The surface covered by this antibody Fv was a mostly helical face of a bacterial bAvd-like domain-containing protein, where leucines and other nonpolar side chains lay among charged ones. All structures and binding effects described here were computed, not measured.

Target sequence: MAFYTELPVYKDSYQLVLKVFEETKNFPREYKYTLGQDMKRDALHLLRCIYRANKHQNRVEHLEAFLDELELLKLEIRLCVEMKLISLKRQALLSELLTRIGKQVTGWRNASR

Starting heavy and light chains: VH: QVQLVQSGAEVKKPGASVKVSCKASGYTFTNYEINWVRQAPRQGLEWMGMIFPRYSITRYAQKFKDRVTMTRDTSTSTVYMELSSLRSEDTAVYYCARSRIVGYSRALDYWGQGTLVTVSS VL: DIVMTQTPLSLSVTPGQPASISCRSSESLLYSDGFTFLYWYLHKPGQPPQLLIYLVSNRYSGVPDRFSGSGSGTDFTLKISRVEAEDVGVYYCMQNVQLPFTFGGGTKVEIK

Computed backbone of the complex, before any changes:
């Protein structure tokens, strides 16, 4: 399915995955294998939701699952800032990307109803 | 439906501890923070702290940091707030409240019914 | 900690008339994502507090459109265009742009 990898939302979500891996790679041990590992998993799951939504079956369901995962990832990032694992400046950069992704998926879900 | 149900009223003596429970239902317990907010007689609302149940991550207001402990039991979808070394000024109604993430913000969208804790000699 | 200052401390309002509540923060409530973390809660007698407005101006589900929020930076306002009997209670602004979450001192709204 080479077509779904050309979607703007996929490209943005892929960039988000790369940024999450970069931000989490140097987490202290007490967070690396709990919060950090889950953040990577949650970000990768976004890509899978796009793939499943592009297959045309249960599209709205997969897009809603995407939005739920995105909100969980935002919570995890906010916790990272509060625990000083990610700086406010880095969180602001992620925020631009997360907002763009969220708008694209919301639009896609609404158009698919 | 989302519901937070708290344990009943308690009367304690100064120096004792109290443990208030908050049982959650109607949503995925481990995906939402639970906050504790209290209100003393004739006073406003005061945030005490929060717990994220998935990892048992807690954040406490500095005022309570040495006396409050928040824990959870994921098998019963319940959070606990324990306040030790009670003083008469700890007499208050204690609320649990769920955070809903909107962007990076935390709106307290669902609240428990409140638990009156009275500290008297 | 961010100090939240509400004025007035109380309002006595004739039914059907407007009410306006001010909230001022000691620091900007603008977060790094471009949103402003300011909320309004209503605490009615005998009930737990309830969310009215989130992120300055967004009405929570089920909140009537006579409630509106506005403001930016450090200055915020809650307006009730026509006060009704069910609006009686104490209104609180809150911030959570940083920990700890802090509330304003409250504004009591009464009829008459």
């Amino acid at each position: 399915m080479a077509f779904y990898t050309e979607l703007p939302v996929y490209k943005d979500s892929y960039q988000l995955v790369l940024k999450v891996f970069e931000e989490t790679k140097n987490f202290p041990r007490e967070y690396k294998y709990t919060l950090g590992q889950d953040m990577k998993r949650d970000a990768l799951h976004l890509l899978r939701c796009i793939y499943r939504a592009n297959k045309h079956q249960n599209r709205v369901e997969h897009l809603e699952a995407f939005l739920d995962e995105l909100e969980l990832l935002k919570l995890e990032i906010r916790l990272c800032v509060e625990m000083k694992l990610i700086s406010l400046k880095r969180q602001a950069l992620l925020s631009e990307l997360l907002t763009r992704i969220g708008k694209q998926v919301t639009g896609w879900r609404n158009a698919s109803r | 439906q989302v519901q937070l149900v708290q344990s009943g009223a308690e009367v304690k003596k100064p120096g004792a501890s109290v443990k208030v429970s908050c049982k959650a239902s109607g949503y995925t317990f481990t995906n939402y923070e639970i906050n504790w907010v209290r209100q003393a007689p004739r006073q406003g609302l005061e945030w005490m702290g929060m717990i994220f149940p998935r990892y048992s991550i807690t954040r406490y207001a500095q005022k309570f940091k040495d006396r409050v402990t928040m824990t959870r039991d994921t098998s019963t979808s319940t959070v606990y707030m324990e306040l030790s070394s009670l003083r008469s000024e700890d007499t208050a109604v204690y609320y649990c409240a769920r955070s809903r993430i909107v962007g990076y913000s935390r709106a307290l969208d669902y609240w428990g019914q409140g638990t009156l804790v009275t500290v008297s000699s | 900690d961010i100090v939240m200052t509400q004025t007035p401390l109380s309002l006595s309002v004739t039914p059907g008339q407007p009410a306006s509540i001010s909230c001022r923060s000691s620091e900007s409530l603008l977060y790094s994502d471009g949103f402003t973390f300011l909320y309004w809660y209503l605490h009615k007698p005998g009930q737990p507090p309830q969310l009215l407005i989130y992120l300055v101006s967004n009405r929570y589900s089920g909140v009537p459109d006579r409630f509106s929020g506005s403001g930016s930076g450090t200055d915020f306002t809650l307006k009730i265009s026509r006060v009704e009997a069910e609006d009686v209670g104490v209104y609180y602004c809150m911030q959570n742009v940083q920990l700890p979450f802090t509330f304003g001192g409250g504004t009591k709204v009464e009829i008459k």

Numbering is sequential along each chain. Antibody residues are labelled heavy or light, and each variant was made from and compared with the incumbent, the best design up to that point.

Introduced into the starting design, tyrosine in place of light Asn96 lowered the predicted affinity. This CDR-L3 residue had made a backbone hydrogen bond with target Arg78. The variant could not be positioned reliably, so it was only an inference that the bulky ring disturbed the loop.

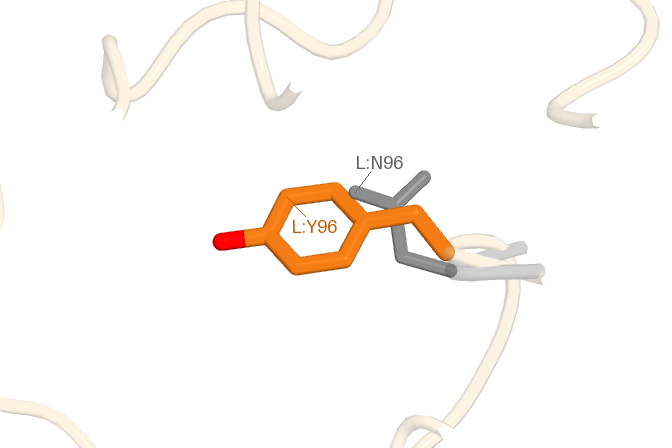
Tyrosine in place of light Asn96, overlaid on the earlier pose, with the old side chain gray and the new one orange; target residues, blue in other close-ups, were too distant to draw. Each close-up shows one of several predicted models, with close polar atoms joined by dashes; the text follows the consensus of the predictions, so the two can differ.

The variant with methionine in place of heavy Tyr104 was predicted to bind less tightly than the incumbent. The CDR-H3 tyrosine had rested against target Lys74, Ile77, Gln91, Ser95 and Leu98, with a backbone hydrogen bond to Arg78. No dependable pose emerged, so the contacts could not explain why methionine fell short in this background.

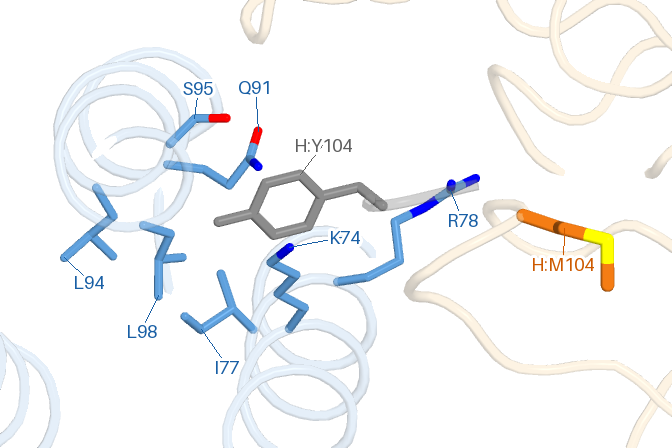
Methionine in place of heavy Tyr104, overlaid on the earlier pose among target Lys74, Ile77, Arg78, Gln91, Ser95 and Leu98.

Isoleucine in place of heavy Val102, together with leucine in place of heavy Gly103, was a computed setback. Both original CDR-H3 residues had grazed target Glu71, and the glycine also Lys74. Added bulk may have reshaped the loop, but the pose was uncertain and the blame could not be divided.

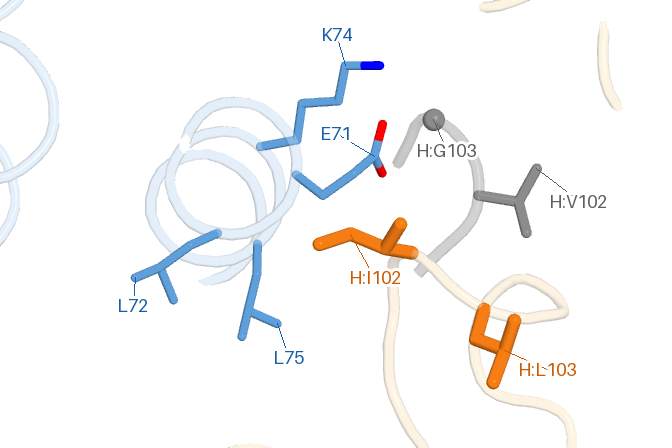
Isoleucine in place of heavy Val102 and leucine in place of heavy Gly103, with target Glu71, Leu72, Lys74 and Leu75.

Taken on its own, lysine in place of light Leu99 appeared to disfavor binding in the model. The CDR-L3 leucine had leaned on target Glu82. Lysine might seem a natural partner for that acid, but no reliable pose supported a pairing. Perhaps this position was better suited to nonpolar contact with the glutamate's carbon stem.

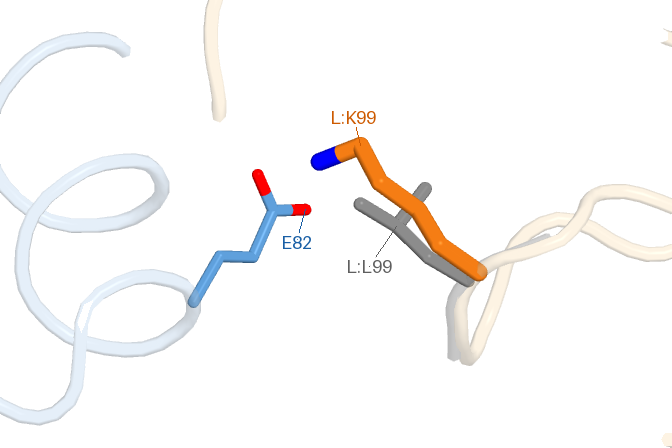
Lysine in place of light Leu99, overlaid on the earlier pose beside target Glu82.

Asparagine in place of heavy Ile57 yielded a binder expected to grip the target far less firmly. The CDR-H2 isoleucine had nestled against target Met83. A polar amide would plausibly be a poor partner for that greasy side chain, although the new geometry remained unresolved.

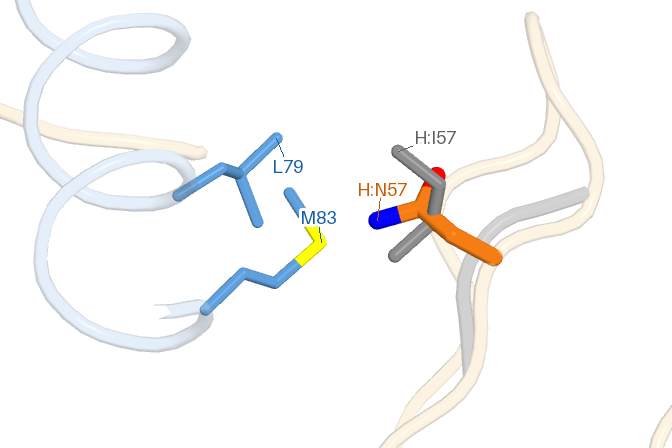
Asparagine in place of heavy Ile57, overlaid on the earlier pose near target Leu79 and Met83.

A variant combining lysine in place of heavy Arg59 with glutamate in place of heavy Arg106 was judged far worse in predicted binding. Both arginines had formed salt bridges with target Glu82, and heavy Arg59 had also pressed against it and hydrogen-bonded to its backbone. Although heavy Arg106 had sat near the like charge of target Arg78, a glutamate there risked repelling target Glu82. The variant had no trustworthy pose, and neither mutation was tested alone.

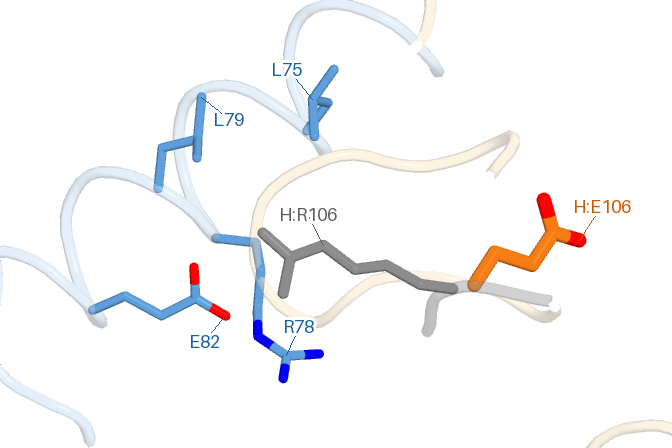
Glutamate in place of heavy Arg106, overlaid on the earlier pose with target Leu75, Arg78, Leu79 and Glu82.

Introduced together, valine in place of heavy Tyr104 and arginine in place of light Asn96 compromised the modelled affinity. Both original residues had made backbone hydrogen bonds with target Arg78. Valine may have been too short to cover the tyrosine's patch, or the new arginine may have repelled target Arg78. With no settled pose, both readings stayed open.

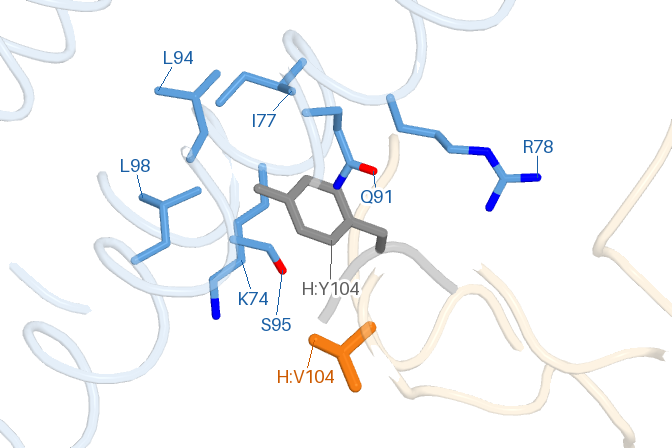
Valine in place of heavy Tyr104, overlaid on the earlier pose among target Lys74, Ile77, Arg78, Gln91, Ser95 and Leu98.

The variant with glutamine in place of heavy Gly103 was computed to bind less tightly than the incumbent, still the starting design. The glycine had only brushed target Glu71 and Lys74, and the glutamine's contacts could not be established. Glycine permits backbone angles that other residues resist, which may be why both variants that replaced it lost ground.

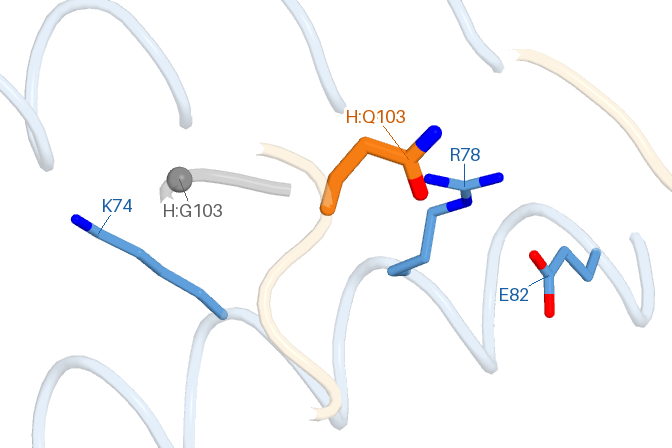
Glutamine in place of heavy Gly103, overlaid on the earlier pose with target Lys74, Arg78 and Glu82.

Phenylalanine in place of heavy Tyr104 was a large predicted improvement, and this variant became the incumbent. The residue kept the tyrosine's packing partners and its backbone hydrogen bond to target Arg78, and now also lay against that arginine. Elsewhere, heavy Arg100 gained a salt bridge with target Glu71, while heavy Tyr55 lost its hydrogen bond to target Glu76. The hydroxyl of heavy Tyr104 had shown no hydrogen bond to the target, so removing it may have spared the cost of burying an unpaired polar group.

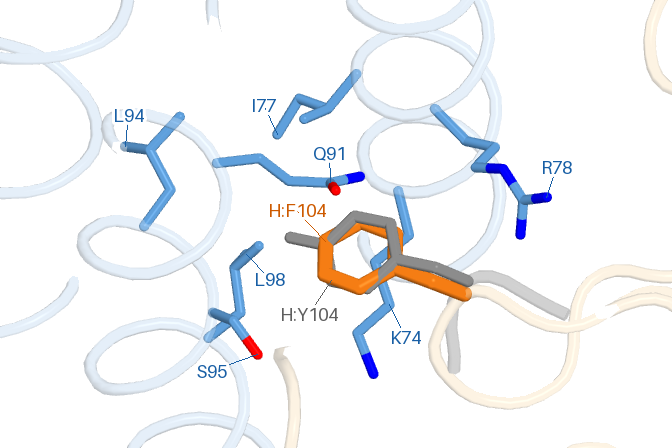
Phenylalanine in place of heavy Tyr104, among target Lys74, Ile77, Arg78, Gln91, Ser95 and Leu98.

By itself, methionine in place of heavy Ile101 was predicted to favor binding, and it was carried forward. In the incumbent, the isoleucine had contacted target Lys74 and Leu75. Methionine retained these, reached target Glu71 and Arg78, and added a backbone hydrogen bond to Glu71. Its longer, unbranched side chain probably followed the helix more easily, lying along the carbon stems of the charged residues.

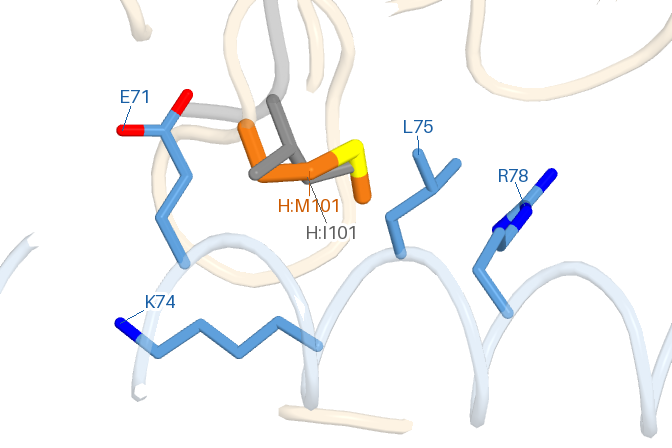
Methionine in place of heavy Ile101, with target Glu71, Lys74, Leu75 and Arg78.

Histidine in place of heavy Tyr32, with phenylalanine in place of light Leu99, yielded a binder modelled to grip more firmly, and both mutations were kept. In CDR-H1, the tyrosine had skimmed target Asp68 and Glu71, whereas histidine skimmed only Glu71. Light Leu99 had by then no consistent contact, and phenylalanine restored packing against target Glu82. Meanwhile, heavy Tyr55 lost touch with target Thr34, and heavy Arg59 lost its salt bridge with target Glu82. The restored packing offered a possible explanation, but neither mutation could be credited separately.

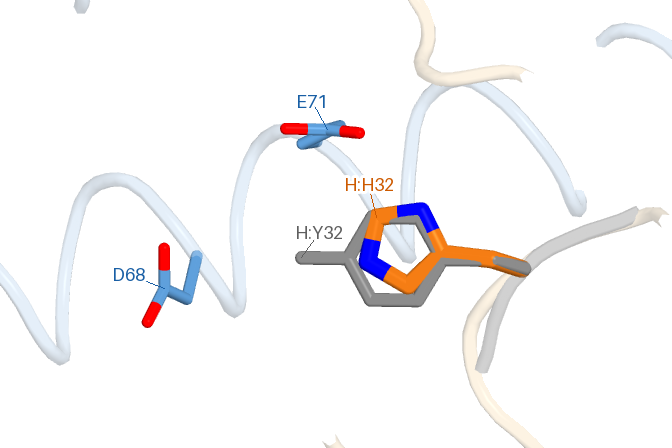
Histidine in place of heavy Tyr32, with target Asp68 and Glu71.

The variant with methionine in place of heavy Phe104 was judged about equivalent in computed binding, so phenylalanine stayed. Methionine preserved packing with target Lys74 and Gln91 and the backbone hydrogen bond to Arg78, but no longer lay against Ile77, Arg78, Ser95 or Leu98. A new hydrogen bond between light Asp33 and target Ser95 may have compensated. Methionine had earlier lost to tyrosine here, so its effect seemed to depend on the surrounding sequence.

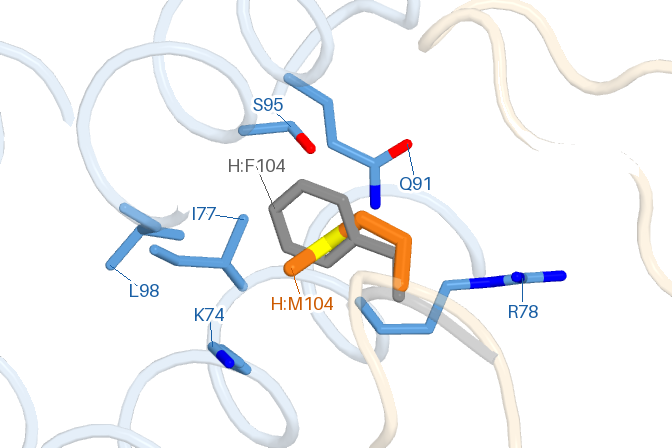
Methionine in place of heavy Phe104, among target Lys74, Ile77, Arg78, Gln91, Ser95 and Leu98.

Introduced into CDR-L1, phenylalanine in place of light Tyr31 left the predicted affinity roughly conserved and was not adopted. The ring still met target Arg78, Leu88 and Gln91, but the hydrogen bond to Gln91 disappeared, as did the backbone bond between heavy Phe104 and target Arg78. This suggested that the ring mattered more than its hydroxyl.

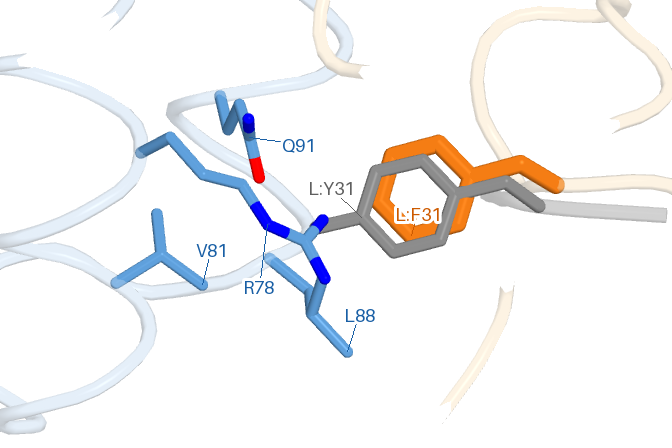
Phenylalanine in place of light Tyr31, with target Arg78, Val81, Leu88 and Gln91.

The variant with histidine in place of light Gln98 was expected to bind about as tightly as the incumbent, which remained unchanged. Neither residue made lasting contact with the target, consistent with a CDR-L3 position that contributed little directly.

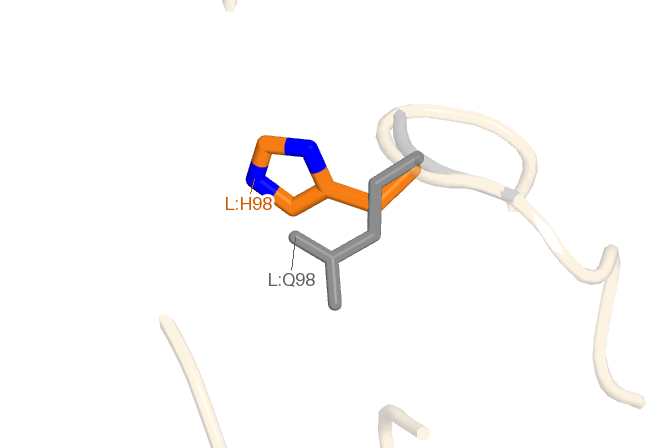
Histidine in place of light Gln98, with no target residue near enough to draw.

The best design overall carried heavy His32, Met101 and Phe104 together with light Phe99. Its predicted binding was far better than that of the start, and its interface was modelled with confidence.

Final heavy and light chains: VH: QVQLVQSGAEVKKPGASVKVSCKASGYTFTNHEINWVRQAPRQGLEWMGMIFPRYSITRYAQKFKDRVTMTRDTSTSTVYMELSSLRSEDTAVYYCARSRMVGFSRALDYWGQGTLVTVSS VL: DIVMTQTPLSLSVTPGQPASISCRSSESLLYSDGFTFLYWYLHKPGQPPQLLIYLVSNRYSGVPDRFSGSGSGTDFTLKISRVEAEDVGVYYCMQNVQFPFTFGGGTKVEIK

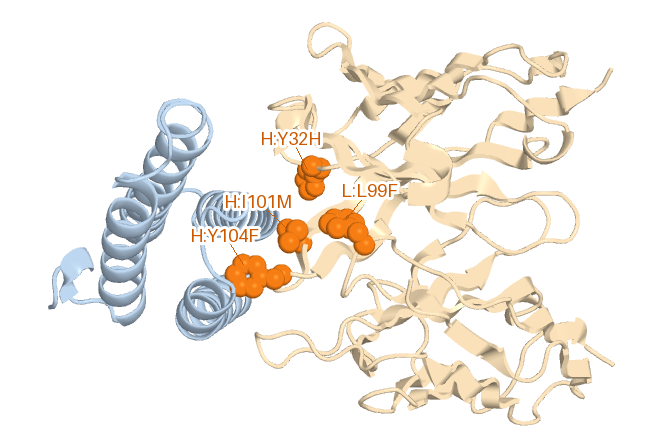
The whole final complex, with the target pale blue, the binder pale orange and the side chains that differed from the start as orange spheres.

The predictions favored a binder that laid nonpolar side chains along the target's helices. In CDR-H3, that meant methionine at heavy 101, spanning target Glu71 to Arg78, and phenylalanine at heavy 104, reaching Ile77 and Leu98, although methionine matched it in the improved background. Heavy Phe52 covered target Leu75 and Leu79, heavy Ile57 met target Met83, and either ring tested at light 31 served against target Leu88 and Gln91. A nonpolar residue at light 99 appeared to suit target Glu82.

Polar partners surrounded this packing: heavy Arg54 paired with target Asp42 and Glu76, heavy Tyr55 with target Asp38, heavy Arg100 with target Glu71, and heavy Arg106 with target Glu82, though none was varied alone. The predictions argued against asparagine at heavy 57, lysine at light 99, larger residues at heavy 103 or light 96 and, on the evidence of paired mutations only, valine at heavy 104 or an acid at heavy 106.